Nanobody swaps against a Cytophagales tetratricopeptide repeat protein

Target, a tetratricopeptide repeat protein from Cytophagales: MNTERIKLLEKFIAEDPDDAFSRYALALELSNDDPNKAVTILLALIKDNPQYVPTYYQVGLLLLDQNRLEEAKIILEQGIKTARLQNEHKAATELKQLFEELD

Starting nanobody, numbered sequentially like the target: QVQLAESGGGLVQPGGSLRLSCSASGGSLVFQTMGWYRQAPGKQRELVASIYWFPGSITNYADSVKGRFTISRDNVEKRVYLEMNNLKPEDTAVYYCNARRVSTQYWGQGTQVTVSS

In silico complex, binder last:
Amino acid sequence: MNTERIKLLEKFIAEDPDDAFSRYALALELSNDDPNKAVTILLALIKDNPQYVPTYYQVGLLLLDQNRLEEAKIILEQGIKTARLQNEHKAATELKQLFEELD
Amino acid sequence: QVQLAESGGGLVQPGGSLRLSCSASGGSLVFQTMGWYRQAPGKQRELVASIYWFPGSITNYADSVKGRFTISRDNVEKRVYLEMNNLKPEDTAVYYCNARRVSTQYWGQGTQVTVSS
Repeated sequence: MNTERIKLLEKFIAEDPDDAFSRYALALELSNDDPNKAVTILLALIKDNPQYVPTYYQVGLLLLDQNRLEEAKIILEQGIKTARLQNEHKAATELKQLFEELD
Repeated sequence: QVQLAESGGGLVQPGGSLRLSCSASGGSLVFQTMGWYRQAPGKQRELVASIYWFPGSITNYADSVKGRFTISRDNVEKRVYLEMNNLKPEDTAVYYCNARRVSTQYWGQGTQVTVSS
């Protein structure tokens, strides 16, 4: 966990709460050491910016790692739909690959 | 089980270049990150470079290799590459491929890189 990078990202978010990338990057920095907080950040990001496709992959992966399979399935289905509507076909493929691991 | 296989190591003169490749096979090939670590004799294993799998543009480098090494990935083939330029004797180490799935890590067997006259 990189404490200085986390502080910088928190400053960026405070200055611009609509910055999806900074919120996303903060969740990634927390993923290993505080996965519950990472999930909370990513779920809030989906609510605030449902069009930011990378969020779905990372929260889906975190939920899978926590064996929260039904929640992951719902999130990934939403992510696939969103990616397809935006013509982000490579992203949709990668989301589908993760979804298929959930059976 | 996930298996990582490194290739591309060897002996090179100072100032030379090498390209390491790591392929992933078996098991589930969905990762959060892939990357390269190295371990010189008598030293601890250290991060060299890592890349986030989605969106794939987020990279991290050790300060000692910035501007000389470049990590890249091929999502279709599940490969990661390390382009190493302007190699120095201090880069001599065993280089290990790493893949991370949040709390689970996978390691390759390592490939030797030796930079010597």

All structures and binding outcomes here were predicted computationally, and none was measured in an experiment.

The first mutant combined p.Ser28Asn in CDR1 with p.Pro55Asp in CDR2. Ser28 had hydrogen-bonded to target Glu101, and Pro55 had rested against target Pro54. The pair appeared strongly beneficial to predicted binding and became the baseline. Asn28 kept the hydrogen bond and also packed against Glu101, while Asp55 only grazed target Tyr24. Nearby, binder Tyr52, Ile58 and Thr59 gained contacts, although binder Arg73 lost its salt bridge to target Glu94. CDR2 may have settled more favorably, but this mutant could not separate the two swaps.

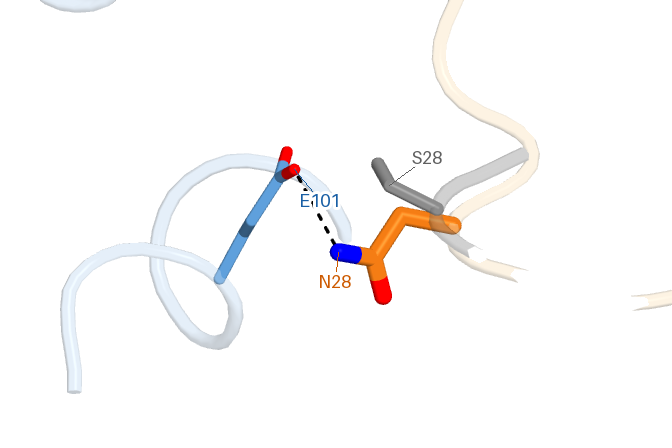
The p.Ser28Asn swap beside target Glu101, with the old side chain gray, the new one orange and target residues blue. In every panel, a dashed line is a polar contact in that particular model; the text goes by what most predictions agree on, which may be fewer bonds.

Next, p.Leu29Val shortened a CDR1 residue that had no steady contact with the target. For predicted binding, the swap was harmful, and it was dropped. Val29 made no steady contact either, and the backbone of binder Thr59 lost its hydrogen bond to target Arg5. The cause was probably indirect, perhaps a change in how the loop was supported.

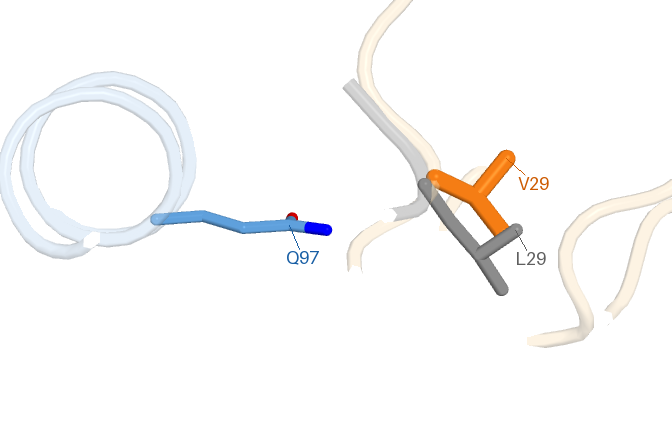
The p.Leu29Val swap, drawn with target Gln97.

The p.Asp55Tyr swap put an aromatic ring where the aspartate had brushed target Tyr24. This mutant was predicted to bind far less avidly than the baseline, so Asp55 stayed. Tyr55 packed against target Pro54, and the salt bridge from binder Arg73 to target Glu94 returned. Those added contacts did not explain the loss; a small, charged side chain may simply have suited this part of the loop better.

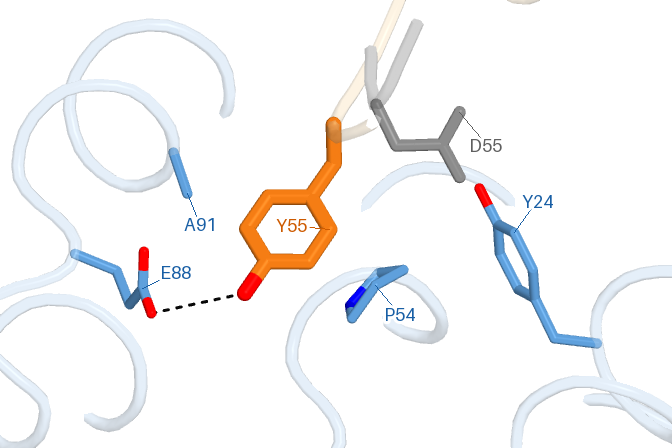
The p.Asp55Tyr swap among target Tyr24, Pro54, Glu88 and Ala91.

Another mutant paired p.Asn28Met with p.Phe54Arg. Asn28 had bonded to target Glu101, and Phe54, in CDR2, had lain against target Pro54, Tyr57, Ala91 and Glu94. With both swaps in place, predicted binding fell sharply, and neither was kept. No reliable pose emerged. Putting a charge on a largely nonpolar patch was a plausible cause, though the loss of the polar group at binder position 28 could also have contributed.

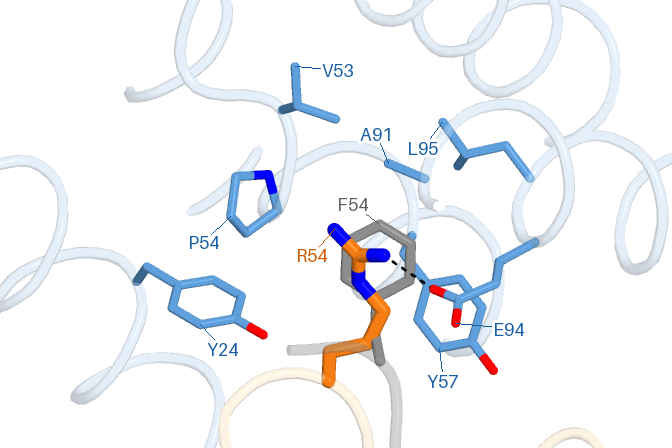
The p.Phe54Arg swap with target Tyr24, Val53, Pro54, Tyr57, Ala91, Glu94 and Leu95.

The swaps p.Val30Trp and p.Tyr52Phe came together. Val30, in CDR1, had packed against target Tyr57, Gln97 and Leu98, while Tyr52 had leaned on target Leu28 and hydrogen-bonded to its backbone. Predicted binding by this mutant trailed that of the baseline, which stood. Trp30 kept the valine's partners and bonded to target Glu101, but binder Asn28 lost its hold on that glutamate. Phe52 packed against target Tyr24 and Leu28 without the hydrogen bond. The tryptophan may have displaced its neighbor, although neither swap was tested alone.

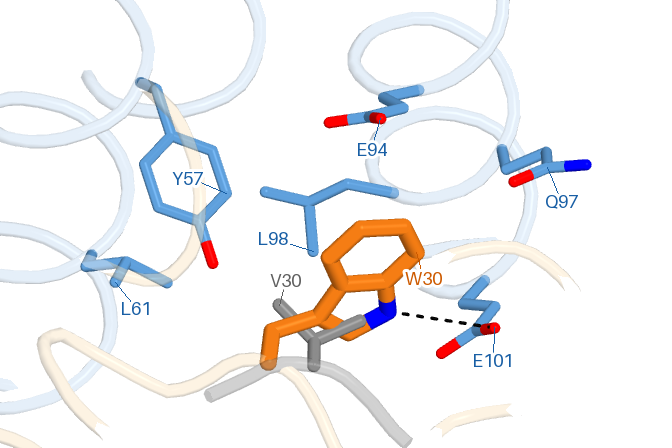
The p.Val30Trp swap with target Tyr57, Leu61, Glu94, Gln97, Leu98 and Glu101.

On its own, p.Tyr52Thr removed the CDR2 ring that had packed against and bonded to target Leu28. It appeared beneficial to predicted binding and joined the baseline. Thr52 scarcely reached Leu28, binder Gln32 came away from target Leu61, and binder Thr59 lost its bond to target Arg5. Lost contacts could not account for a gain, but a smaller residue may have let the loop sit more comfortably against the helices.

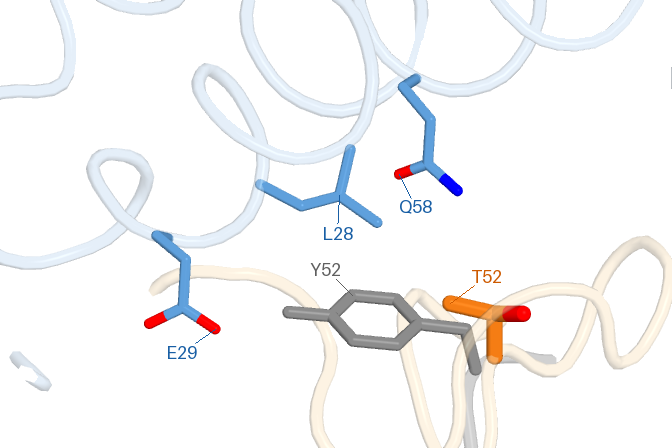
The p.Tyr52Thr swap near target Leu28, Glu29 and Gln58.

The following mutant carried p.Leu29Ser and p.Thr52Tyr. In the baseline, Leu29 lightly touched target Gln97, and Thr52 lightly touched target Leu28. For modelled binding, the combination was harmful, and it was set aside. Ser29 had no steady partner, Tyr52 again packed against Leu28, and binder Asn28 lost its hydrogen bond to target Glu101. The result agreed with a preference for threonine at position 52, though the serine may also have loosened CDR1.

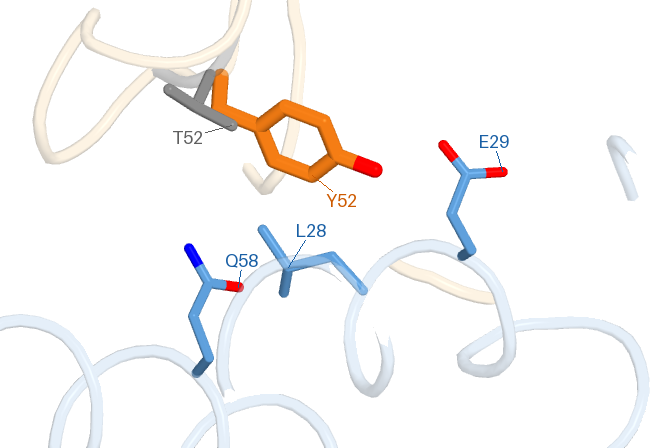
The p.Thr52Tyr swap near target Leu28, Glu29 and Gln58.

Two larger aromatics arrived with p.Leu29Tyr and p.Val102Trp. Leu29 had only skimmed target Gln97, whereas Val102, in CDR3, had packed against target Leu61, Leu62 and Asp65. The mutant was expected to bind far less avidly than the baseline and was discarded. It could not be placed on the target with confidence. Tryptophan may have been too large for the valine's site, or tyrosine may have disturbed CDR1.

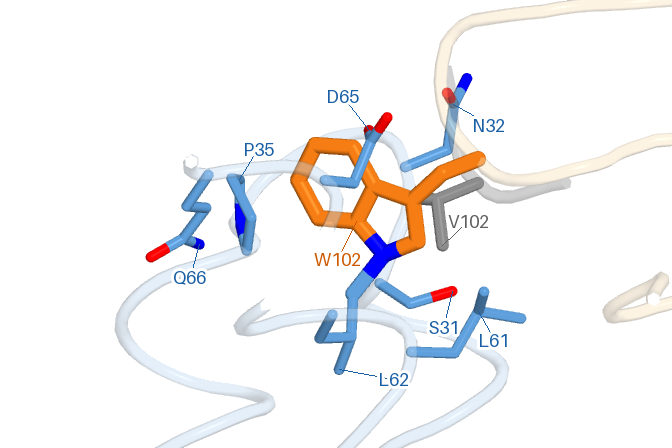
The p.Val102Trp swap with target Ser31, Asn32, Leu61, Leu62, Asp65 and Gln66.

The single swap p.Arg101His changed the CDR3 arginine that formed a salt bridge with target Glu101. With histidine in place, predicted binding fell steeply, so the arginine remained. His101 packed against target Leu61 and made no salt bridge. Shorter and mostly uncharged, histidine probably lacked both the reach and the charge to pair with the glutamate.

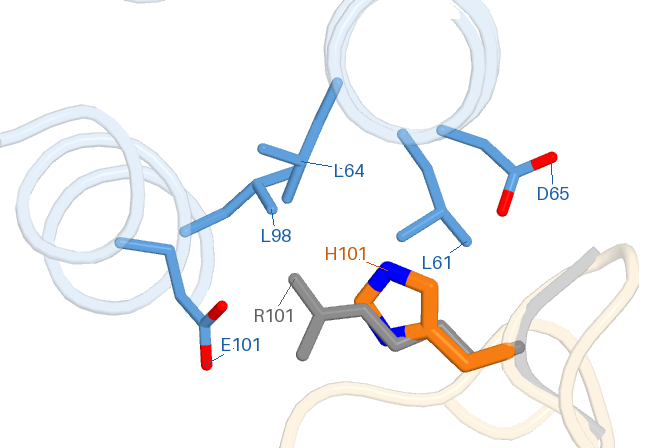
The p.Arg101His swap among target Leu61, Leu64, Asp65, Leu98 and Glu101.

In CDR2, p.Ile58Phe enlarged a residue nestled against target Phe21, Tyr24 and Ala25. Computed binding by this mutant lagged far behind that of the baseline, and Ile58 was retained. Phe58 still met Phe21 and Ala25, but it left Tyr24 and reached target Arg5 and Leu28. Since both side chains were hydrophobic, shape was the likely issue, with the flat ring fitting less well than the compact, branched isoleucine.

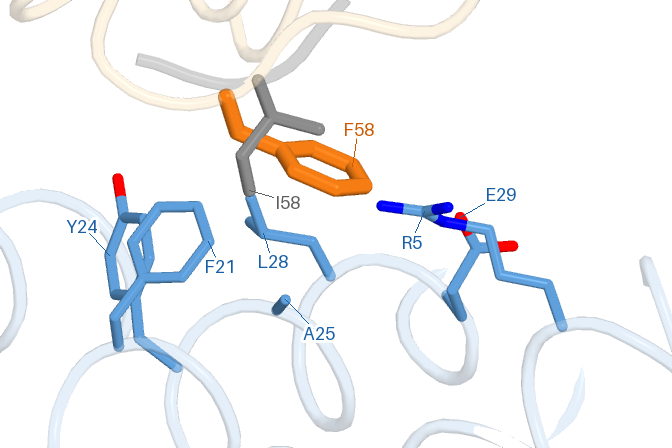
The p.Ile58Phe swap with target Arg5, Phe21, Tyr24, Ala25, Leu28 and Glu29.

The p.Phe54Lys swap replaced a ring that by then packed against target Val53, Pro54, Tyr57, Ala91, Glu94 and Leu95. It appeared severely detrimental to predicted binding and was not carried forward. The mutant had no dependable pose. Although Glu94 offered an opposite charge, a flexible, charged chain probably could not stand in for the ring on this mostly hydrophobic surface. Here the loss could be traced to position 54 alone.

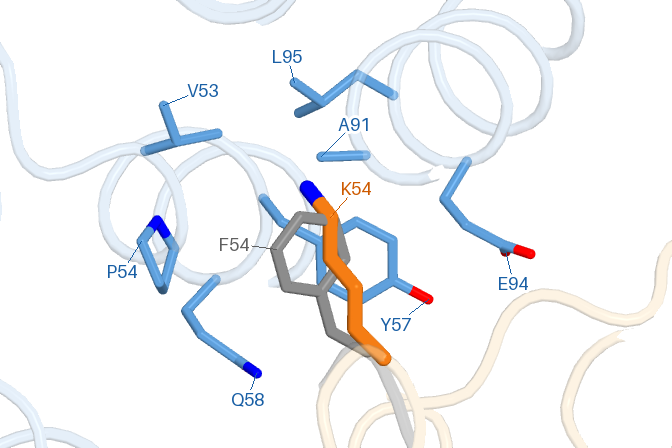
The p.Phe54Lys swap, overlaid on the baseline pose, with target Val53, Pro54, Tyr57, Ala91, Glu94 and Leu95.

Then p.Leu29Val was combined with p.Ser57Phe in CDR2. Leu29 had grazed target Gln97, and Ser57 had grazed target Phe21 and Tyr24. For predicted binding, the pair was inconsequential, and the baseline was unchanged. Val29 still only brushed Gln97, while Phe57 packed against target Tyr52 and Pro54. Binder Asp55 gained a hydrogen bond to target Tyr24, and binder Gln32 lost one to target Gln58. Gains and losses may have cancelled, but the valine's earlier cost had been seen in a different baseline.

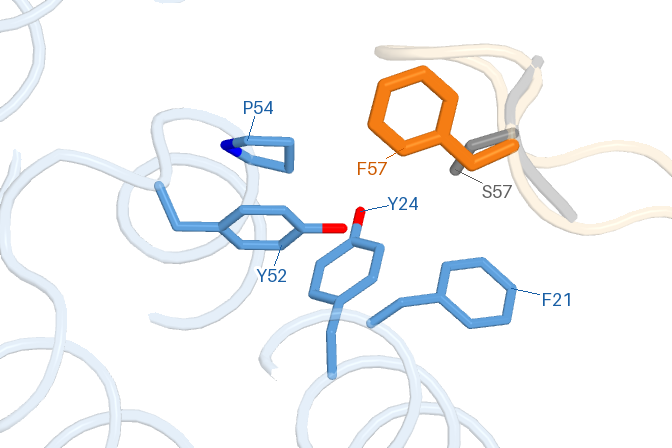
The p.Ser57Phe swap with target Phe21, Tyr24, Tyr52 and Pro54.

A further mutant joined p.Gln32Leu to p.Asp55Ala. Gln32, in CDR1, had hydrogen-bonded to target Ser31 and Gln58, and Asp55 had made glancing contact with target Tyr24 and Pro54. This mutant was predicted to bind much less avidly than the baseline and was dropped. Its pose was too uncertain to interpret. Leucine could not have supplied the glutamine's side-chain hydrogen bonds, but removing the aspartate may have mattered as well.

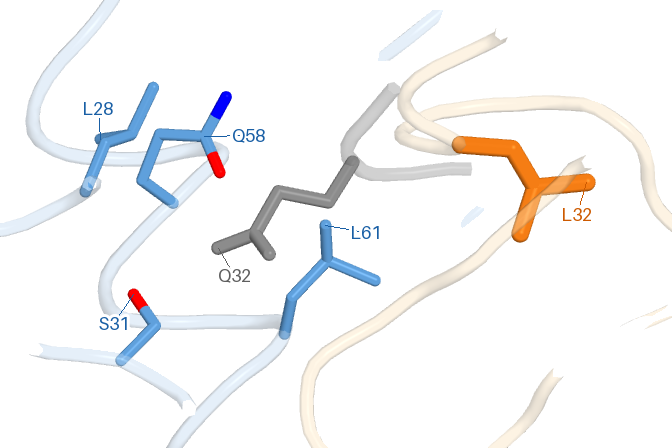
The p.Gln32Leu swap, overlaid on the baseline pose, with target Leu28, Ser31, Gln58 and Leu61.

Within CDR1, p.Asn28Tyr accompanied p.Phe31His. Asn28 had engaged target Glu101, and the backbone of Phe31 had hydrogen-bonded to target Tyr57. With these swaps, modelled binding declined, and neither was adopted. His31 preserved the backbone bond, but Tyr28 bonded to target Gln97 instead of Glu101. Binder Arg101 also switched its salt bridge from target Glu101 to Asp65, and binder Gln32 lost its bond to target Gln58. Losing those links to Glu101 was a likely cost, whichever swap caused it.

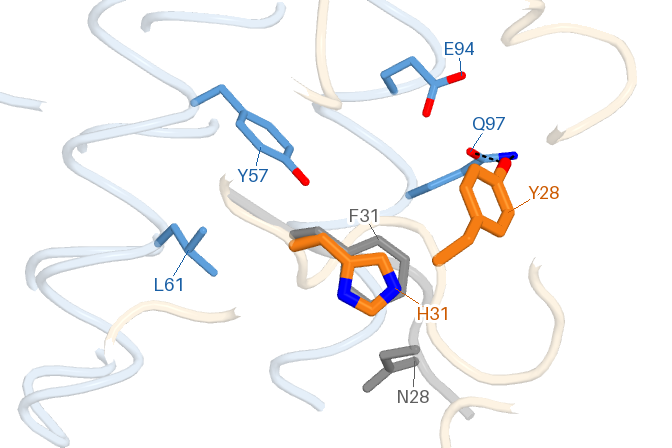
The p.Asn28Tyr and p.Phe31His swaps, with the baseline overlaid on the mutant's pose, beside target Tyr57, Leu61, Glu94 and Gln97.

The reversion p.Asn28Ser restored the starting residue where asparagine had bonded to and packed against target Glu101. Predicted binding by this mutant resembled that of the baseline, and Asn28 stayed. Serine made the same contacts, so either small polar residue seemed adequate. This pointed to Asp55 as the main source of the first mutant's gain, although position 52 had changed in between.

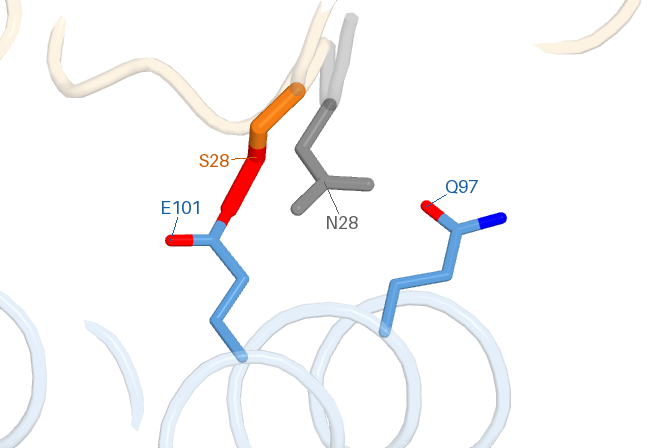
The p.Asn28Ser swap beside target Gln97 and Glu101.

The swaps p.Leu29Phe and p.Val102Ile each added nonpolar bulk. Leu29 had brushed target Gln97, and Val102 had sat against target Leu61, Leu62 and Asp65. Together they appeared highly detrimental to predicted binding and were left out. No trustworthy pose was found. The valine's site may have been too tight even for isoleucine, but both mutants at position 102 also carried an aromatic at 29, which could equally have been responsible.

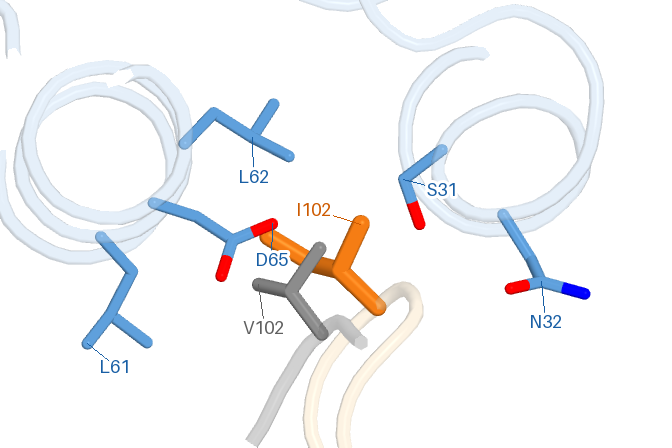
The p.Val102Ile swap with target Ser31, Asn32, Leu61, Leu62 and Asp65.

In CDR2, p.Thr52Leu was paired with p.Asp55Pro. Thr52 had only just reached target Leu28, and Asp55 had skimmed target Tyr24 and Pro54. For predicted binding, the pair was very harmful, and the baseline stood. The placement of the mutant remained uncertain. It restored both bulk at 52 and the starting proline at 55, so it may have undone what the earlier gains had achieved in this loop.

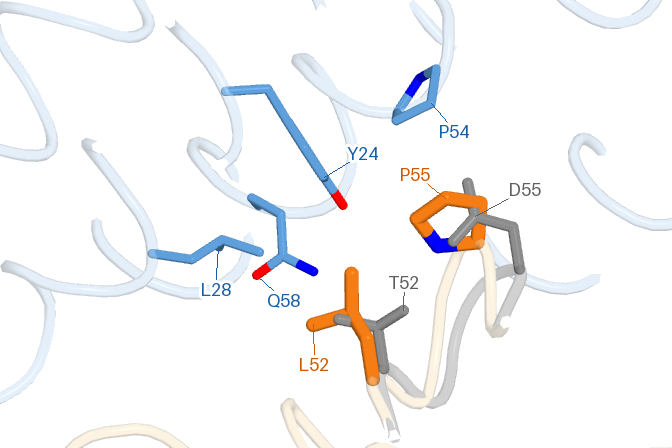
The p.Thr52Leu and p.Asp55Pro swaps with target Tyr24, Leu28, Pro54 and Gln58.

The p.Gln32Glu swap came with p.Phe54Leu. Gln32 had bonded to target Ser31 and Gln58, and Phe54 had covered the patch around target Pro54, Tyr57 and Leu95. This mutant was expected to bind far less avidly than the baseline and was not kept. It yielded no convincing pose. Glutamate brought a negative charge to an acidic target and could no longer donate a side-chain hydrogen bond, while leucine offered less surface than the ring. Either could have been costly.

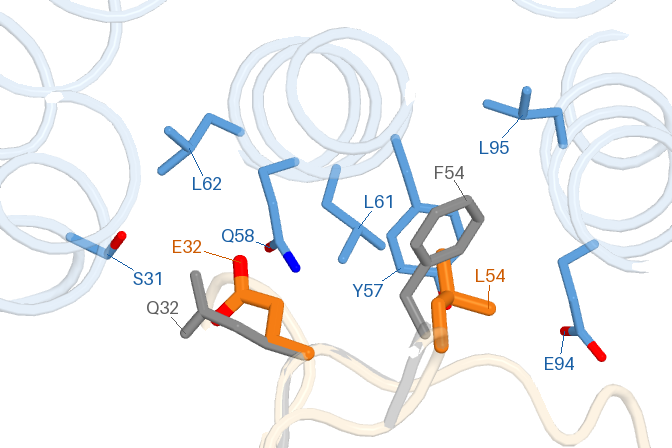
The p.Phe54Leu and p.Gln32Glu swaps, overlaid on the baseline pose, with target Ser31, Tyr57, Gln58, Leu61, Glu94 and Leu95.

The best design overall carried p.Ser28Asn, p.Tyr52Thr and p.Pro55Asp. It was predicted to bind far better than the starting nanobody, with moderate confidence in its interface.

Final nanobody: QVQLAESGGGLVQPGGSLRLSCSASGGNLVFQTMGWYRQAPGKQRELVASITWFDGSITNYADSVKGRFTISRDNVEKRVYLEMNNLKPEDTAVYYCNARRVSTQYWGQGTQVTVSS

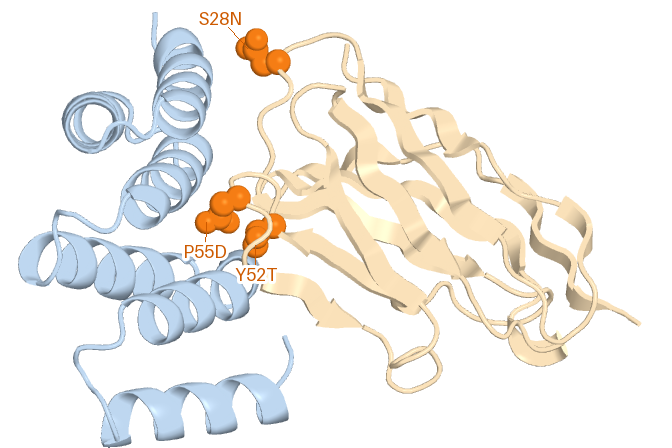
The whole final complex, with the target pale blue, the binder pale orange and side chains that differ from the start as orange spheres.

The predictions favored a binder that met this target's helices with well-fitted hydrophobic side chains. Binder Phe54 covered the patch around target Pro54, Tyr57 and Leu95, and Ile58 fitted against target Phe21, Tyr24 and Ala25; a single swap at either was very costly. Binder Val30 sat by target Tyr57 and Leu98, and Val102 by target Leu61 and Leu62, though the case for keeping these small rested on paired swaps.

Among polar contacts, the predictions favored binder Arg101 and a small hydrogen-bonding residue at 28, asparagine or serine, both facing target Glu101. Mutants retaining Gln32, which bonded to target Ser31 and Gln58, also fared better than the paired swaps replacing it. The remaining links were never directly tested: binder Asn60 to target Arg5, binder Lys78 to target Glu94, and binder Ser103 to target Asp65.

Threonine at binder position 52 and aspartate at 55 were preferred despite making little contact, and nothing improved on Leu29. The predictions argued against a positive charge at 54, losing the charge at 101, and aromatic bulk at 52, 55 or 58, even where a ring touched more of the target.